# Side-chain changes at a minibinder interface with a plant transthyretin-like protein

An isoleucine near the start of a target helix, flanked by an arginine and a glutamate, marks the site examined here. The target is a transthyretin/hydroxyisourate hydrolase domain-containing protein from Mesangiospermae, and the binder is an 85-residue minibinder. Structures and outcomes alike are computed predictions, with no laboratory measurement behind them.

Target sequence: MESGFDEKDFLACCGSTKFAQEMALAAPFASLEQAVAAATDIWFNKVDVSAWLQAFSAHPQIGDSAPSSQSHHQTTSAHFDYNVSFEHPESDVIANDVITHRWSKGEQSTALATATSSSLQELSEWNARYRQKFGFIFIICASGRSTDGILAELKNRYSNRPIVEFEIAAQEQMKVTELRLKKLFTGKAKVSSTSDQYPAVFAKKVEEDRVSIIGGHLTANSENTAGRTSEVRTRTRPPITTHVLDVSRGSPAAGIEVCLEKWEGTQPRPSFGVTYTSGWKILGSSTTDNDGRSGQLLSIVDAVDPGIYRISFNTGKYCPSGFFPYASIVFEIRESQKREHFHVPLLLSPFSFSTYRGS

Starting binder sequence: MDEAYRVVDEVLDKMEEEGIDVLKEQQYQILDVILRGMRRNAGQAIVIEVEVKDRDGNTIIIIVVLDSRGRVVDIQIIVLPRRRR

This is the structural model for those sequences.
Amino acid sequence: MESGFDEKDFLACCGSTKFAQEMALAAPFASLEQAVAAATDIWFNKVDVSAWLQAFSAHPQIGDSAPSSQSHHQTTSAHFDYNVSFEHPESDVIANDVITHRWSKGEQSTALATATSSSLQELSEWNARYRQKFGFIFIICASGRSTDGILAELKNRYSNRPIVEFEIAAQEQMKVTELRLKKLFTGKAKVSSTSDQYPAVFAKKVEEDRVSIIGGHLTANSENTAGRTSEVRTRTRPPITTHVLDVSRGSPAAGIEVCLEKWEGTQPRPSFGVTYTSGWKILGSSTTDNDGRSGQLLSIVDAVDPGIYRISFNTGKYCPSGFFPYASIVFEIRESQKREHFHVPLLLSPFSFSTYRGS
Amino acid sequence: MDEAYRVVDEVLDKMEEEGIDVLKEQQYQILDVILRGMRRNAGQAIVIEVEVKDRDGNTIIIIVVLDSRGRVVDIQIIVLPRRRR
């Protein structure tokens, strides 16, 4: 059976543009079961943290849609019955919000039927506390739950560590997504997306803001910051660098003598288990500064000579009561890597050390 | 995704043992880096480095060593204070 659904239809089921795009690429689906399986895989295995946060922000808070019939003219729910902005704002962000509002209201029907003014006020107060603590709204699949049941669950979950709560919210979002997929398939309800309504603009703006917050940290660390940092720093950066960190103090290790050598013996590689009195040529030495960084161990060149290198650290002088009179790390630079940068740090404790290849 | 959460839980437990207070934004950032690293290297033993800033501007370097099944072999946490003088 052809679904005939597009990205806008899936966006109504889950308010993440990345989720909706992946669902549209996986469509058409032969059955609801196939669609739910695809949604589960996409949600938990293909989209990222920013997609989850976007989806969470697309929900109204529990209780926002719950003016009792006596209170719909006398709105004391402060934030909200202005879903007028969600119904027909002048911006292009509207159609999916209207559909998801109706679905959200149905999903909360038991909670709405069991609400009192005092329970709604308490829920509003706890929603605010929850959002302040976790940075996203309280997400629970509300279908079949009373207001008191929802409030009890919110209070119970409030004590969770943020990362634990994030996982639970994502699980609850998938339950909501599944219910909405069922509604979509059963009713063949096209979101008002057959109009030229523009929910992608609203979703894109929210996604961009959230991606900018999270992606700025990650992109700046891995791409943009490294790029800008590389531009500022790599005007003069040597091809092999190190950094010595004193793990036991949680600080840089200043004053550690560092020596870089290259194997230039008669055979192409040093043999394991053999002590050599010659063959290792010193390329440079330095002492770590107050930031735990060595000076220039090797000239700044466009390409480093391939070969076997050894970097050594005078750990015994730094920590005489420790286990390591010195530490040495032997590593290889291959012809295909000669234009890469090699960061070989030492994470030092009195009775252990670690290293890794950085860039 | 479930394995990444377990790894992040172990990281956060280790940070708590070291007396490091971790803000919610940092927890989400740590999760994103670990998740991306595990997805790109599924089935391999890997080392993931996560660098975050705390509210005081200190740099926190988190080194996570995972085996080929995604289980934590080692976690190293280094705090580099922003102050230099």

The isoleucine is target I163, and its charged neighbours are R161 and E167. Binder helix 1 runs along these residues, with the N-terminus against target F44 and W52. Helix 2 covers target V49, F136 and F166, while the binder's strands meet a separate surface that includes target L245 and Y356. Each variant is made from the running best, initially the starting design, and compared with it.

## Helix 2 and its surroundings

R39→V, in helix 2, is predicted to make the binder hold the target less well. Binder R39 rests against target N45 and donates a hydrogen bond to the backbone of V47. Valine is short, has no side-chain donor and is poorly suited to helices, any of which could matter. The variant cannot be placed reliably on the target, so these explanations are inferences from the starting structure.

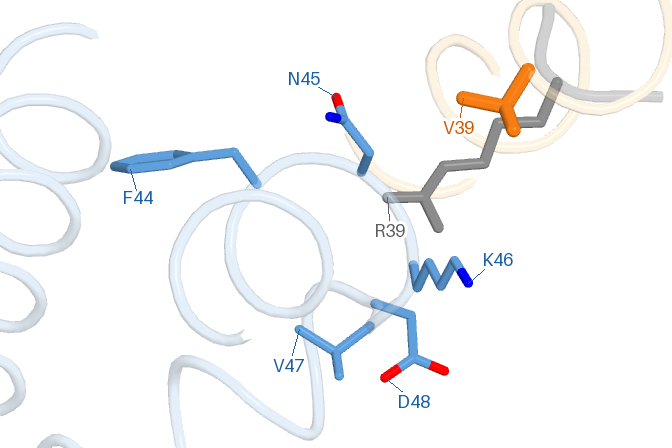
R39→V laid onto the earlier pose near target F44, N45, K46, V47 and D48, with the old side chain gray, the new one orange and target residues blue. Each close-up shows one of several predicted models, with close polar atoms joined by dashes; the text follows the consensus of the predictions, so the two can differ.

At the same position, the R39→A change decreases predicted affinity, again without a dependable pose. Alanine favors helices, so poor helix formation is unlikely to explain both results. Loss of arginine's reach and polar tip is the more plausible common cause, and R39 stays.

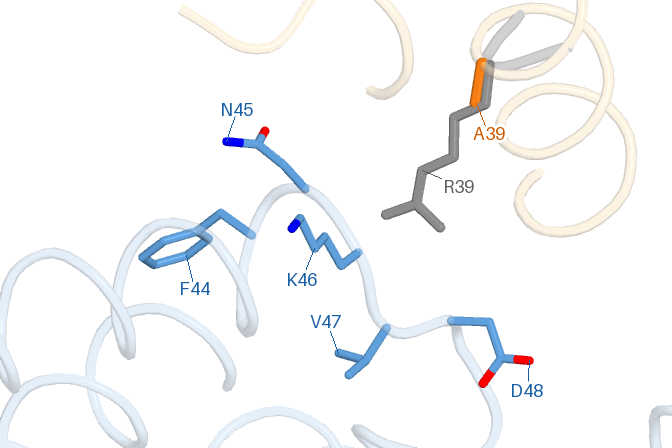
R39→A laid onto the earlier pose, beside target residues F44 to D48.

If the binder acquires Q29→E, the complex is expected to be about as stable as before. Q29, earlier in helix 2, lies against target L218, whereas the glutamate forms a salt bridge with target R210 in a shifted pose. Among other adjustments, binder Y28 reaches target V49, but binder L31 leaves target F166 and binder D13 loses its salt bridge to target R161. Gains and losses appear to cancel, and the change is not kept.

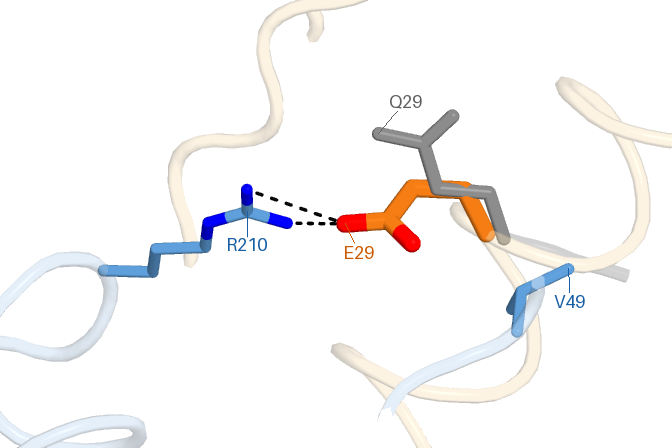
Q29→E with target V49 and R210, the old binder laid onto the new pose.

When Q27→R + E51→R is modeled, the complex is destabilized. Binder Q27, in helix 2, only grazes target R161, P162 and I163, and binder E51, in strand 1, is at the margin of target N221. The pair adds positive charge, some of it near target R161, where repulsion is conceivable. No trustworthy pose emerges, however, and neither change can be blamed individually. Both are dropped.

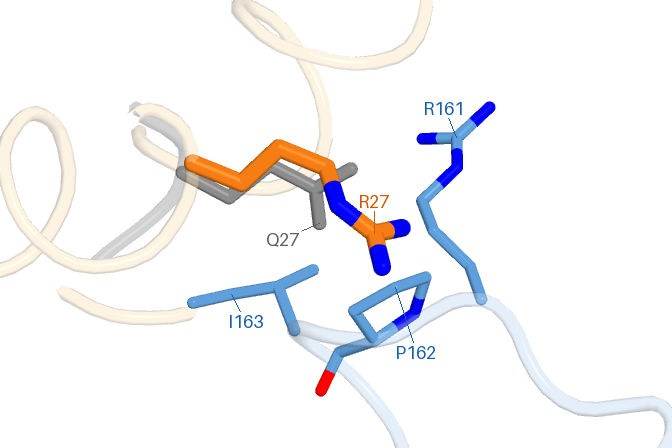
Q27→R laid onto the earlier pose, next to target R161, P162 and I163.

## The N-terminus, helix 1 and the strands

For Y5→L, in helix 1, predicted affinity shows a large improvement over the running best. The tyrosine lies across target I163 and E167, and leucine keeps these contacts while also reaching W52. As the pose shifts, binder M1 forms a backbone-to-backbone hydrogen bond with target F44, and binder D9 gains a backbone hydrogen bond to target R161. The smaller aliphatic side chain probably lets the helix settle more snugly on this largely nonpolar patch. This variant becomes the running best.

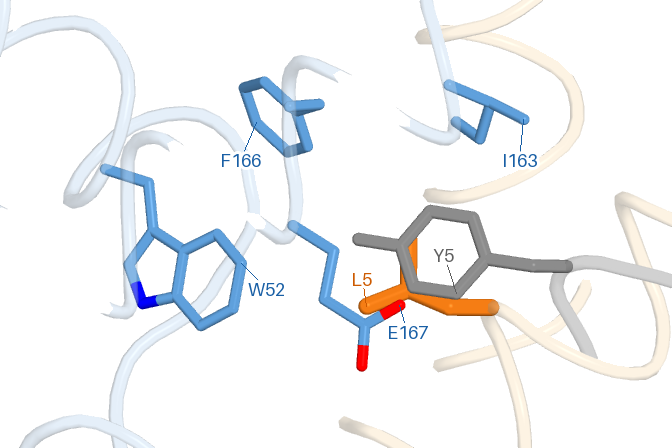
Y5→L among target W52, I163, F166 and E167.

With D13→P + L80→F, the binder is predicted to hold the target about as well as before. In helix 1, D13 gives up its salt bridge with target R161, and in strand 3, L80 gives up contact with target G250. Neither replacement finds a lasting partner. Binder D9, L12 and E16 also lose interactions with target R161, while binder M1 and L35 gain contact with target V49 and D48, respectively. Although proline usually disturbs a helix, these gains may compensate, or the R161 contacts may contribute little. Neither change is kept.

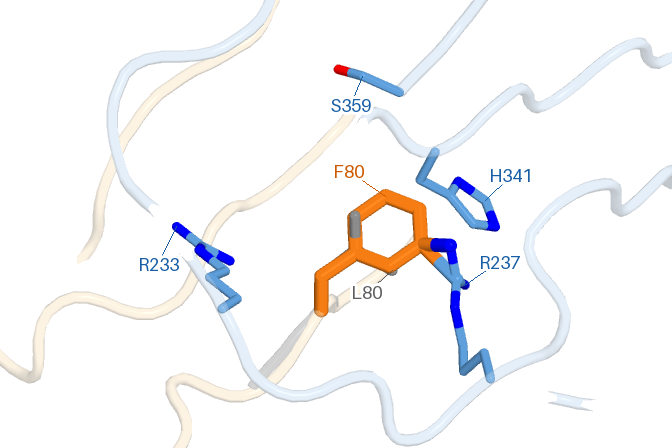
L80→F with target R233, R237, H341 and S359, the old binder laid onto the new pose.

At the binder's N-terminus, the M1→H change greatly decreases predicted affinity. Methionine lies against target D48 and W52 while its backbone bonds to that of F44. Histidine instead touches target F44 and E167, without that hydrogen bond. In the shifted pose, binder L5 loses target W52 and binder Q27 loses a hydrogen bond to the backbone of target I163. A flexible, nonpolar chain seems to fit beside W52 in a way that a rigid, polar ring cannot, and M1 stays.

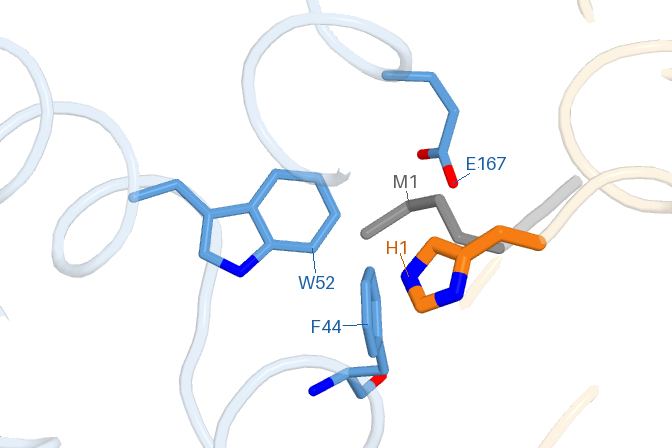
M1→H with target F44, W52 and E167, the old binder laid onto the new pose.

Should the binder carry V50→Q, in strand 1, the complex is expected to remain about as stable. Valine only brushes target N221, and glutamine makes no persistent contact. The modeled pose is different, but this side chain apparently contributes little to either arrangement. The running best is unchanged.

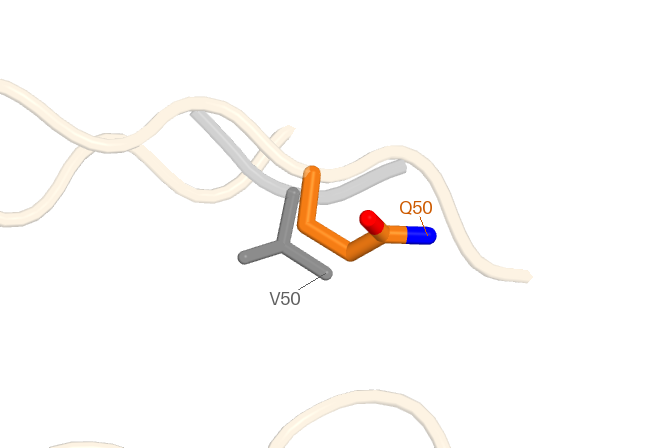
V50→Q, the old binder laid onto the new pose, with no target residue near enough to draw.

Modeling I78→V, in strand 3, leaves the complex essentially unaffected. In the running best, the isoleucine touches target V247. Valine, one carbon smaller, has no consistent partner after the pose shifts. This small hydrophobic contact therefore seems dispensable, though the change brings no benefit and is not adopted.

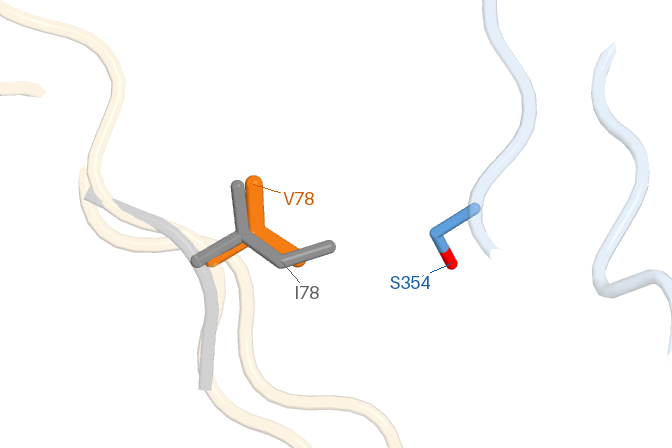
I78→V with target S354, the old binder laid onto the new pose.

The computed affinity for V79→L shows no real departure from the running best. This neighbouring strand 3 position goes from having no regular target contact to skimming target G250, and binder L35 meets target D48 as the pose shifts. The larger side chain presumably buries too little surface to matter, and V79 stays.

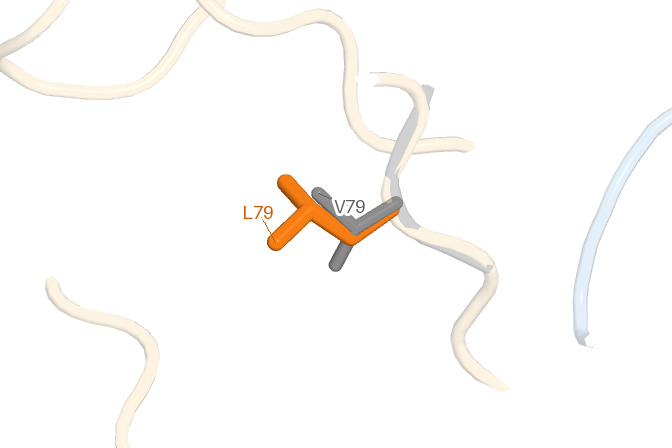
V79→L, the old binder laid onto the new pose, with no target residue within drawing distance.

D2→L, at the start of helix 1, is predicted to make the binder hold the target far better. The aspartate places its negative charge close to target E167, whereas leucine nestles against both E167 and F44. The pose shifts, bringing binder M1 onto target V49 and binder L35 onto target D48, and binder E51 forms a salt bridge with target R293. The benefit probably combines relief of charge repulsion with new nonpolar packing. The change joins Y5→L in the running best.

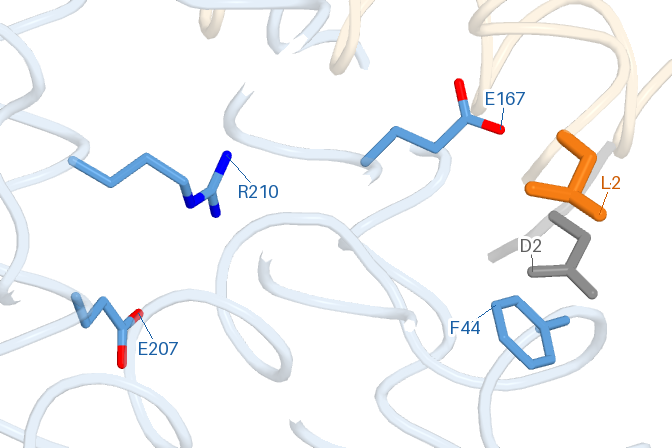
D2→L with target F44, E167, E207 and R210.

## The face formed by both helices

Within helix 2, the R39→Y change lowers predicted affinity. In the running best, arginine hydrogen-bonds to the backbones of target N45 and V47 and leans on K46. Tyrosine preserves those bonds and leans on N45 instead, so the contacts do not readily explain the decline. Together with the valine and alanine results, this suggests that arginine's positive charge or flexible reach matters here, perhaps because target D48 is nearby. R39 is retained.

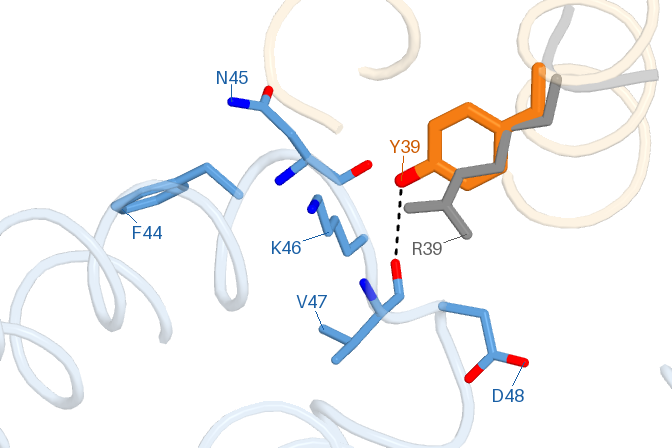
R39→Y beside target F44, N45, K46, V47 and D48.

Assuming the binder acquires L12→N, in helix 1, the complex is predicted to be about as stable as before. Leucine covers target R161 and I163, which the polar asparagine scarcely reaches. Binder L5 and Q27 also lose interactions with target I163, and binder R6 loses a salt bridge to target E167. The contacts leave unexplained why these losses cost so little. The change is not carried forward.

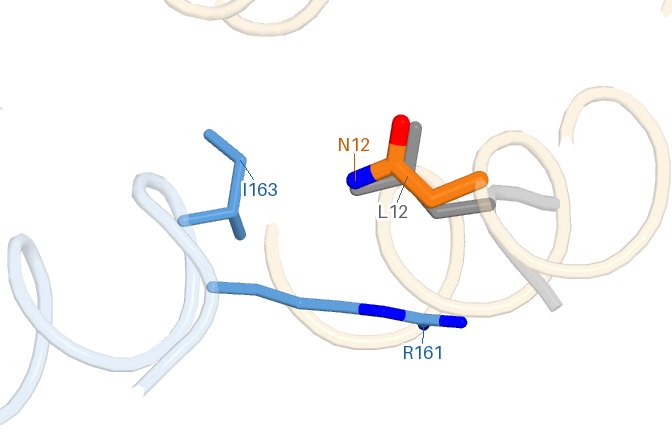
L12→N next to target R161 and I163.

When D9→Y + E25→V is modeled, the complex is stabilized. In helix 1, position 9 trades a salt bridge with target R161 for packing against I163 and V164 and a hydrogen bond to E167. In the loop before helix 2, E25 only grazes target I214, and valine has no settled contact. The shifted pose brings binder L23 onto target P162 and binder L80 onto target G250, while binder K24 releases target Q132, K133 and F134. Tyrosine's ring and hydroxyl plausibly suit a nonpolar patch with an acidic rim, but no variant separates the two changes. Both enter the running best.

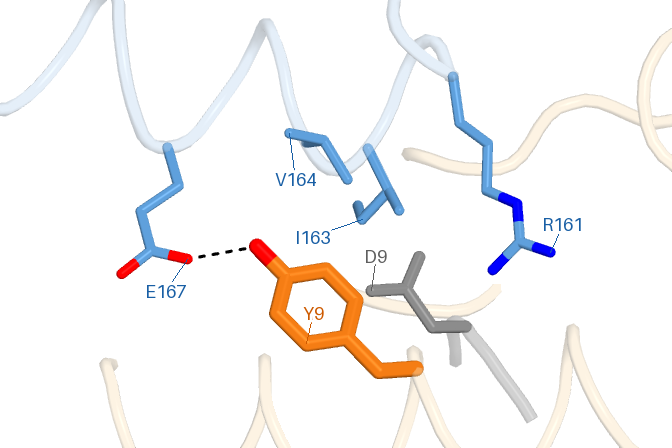
D9→Y with target R161, I163, V164 and E167.

For Y28→W, in helix 2, predicted affinity declines from the running best. Tyrosine sits among target F134, F136, P162, I163 and F166 and hydrogen-bonds to the backbone of F134. Tryptophan keeps most of this packing but loses the hydrogen bond and the I163 contact, and binder L80 leaves target G250 as the pose shifts. The pocket appears to prefer tyrosine's size and hydroxyl to a bulkier ring system, so Y28 stays.

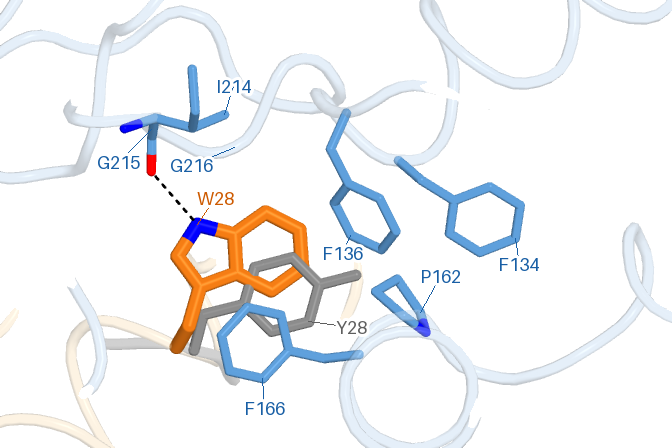
Y28→W with target F134, F136, P162, F166 and I214 to G216.

## The interface as a whole

The best design overall carries D2→L + Y5→L + D9→Y + E25→V. It is predicted to bind far better than the starting design, and its interface is modeled with confidence.

Final binder sequence: MLEALRVVYEVLDKMEEEGIDVLKVQQYQILDVILRGMRRNAGQAIVIEVEVKDRDGNTIIIIVVLDSRGRVVDIQIIVLPRRRR

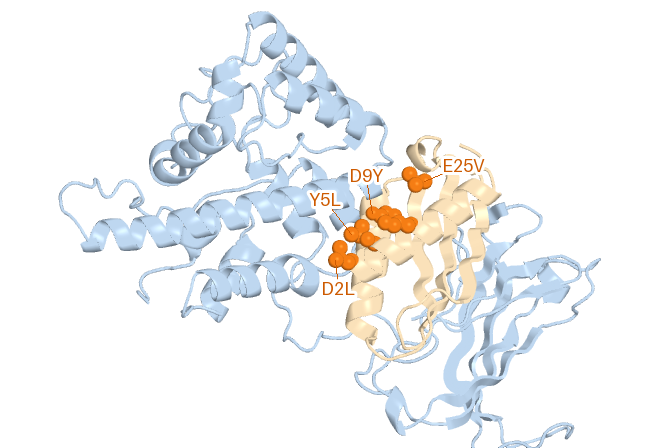
The whole final complex, with the target pale blue, the binder pale orange and side chains that differ from the start as orange spheres.

The predictions favor a binder whose N-terminal end covers target F44, W52 and I163 with nonpolar side chains: methionine at position 1 and leucines at positions 2 and 5. Tyrosine at binder position 9 extends this coverage to target V164 and bonds to E167, although it is supported only in combination with valine at 25. On helix 2, the favored residues are tyrosine at 28, in the pocket lined by target F134, F136 and F166, and arginine at 39, reaching the target backbone at N45 and V47.

The predictions disfavor aspartate at binder position 2 beside target E167, histidine at 1, tyrosine at 5, tryptophan at 28, and valine, alanine or tyrosine at 39. Paired arginines at 27 and 51 also fare poorly. The changes tried at binder positions 12, 29, 50, 78 and 79, and jointly at 13 and 80, make little predicted difference. This target thus appears chiefly to want close nonpolar packing from F44 to I163, supported by hydrogen bonds to its backbone.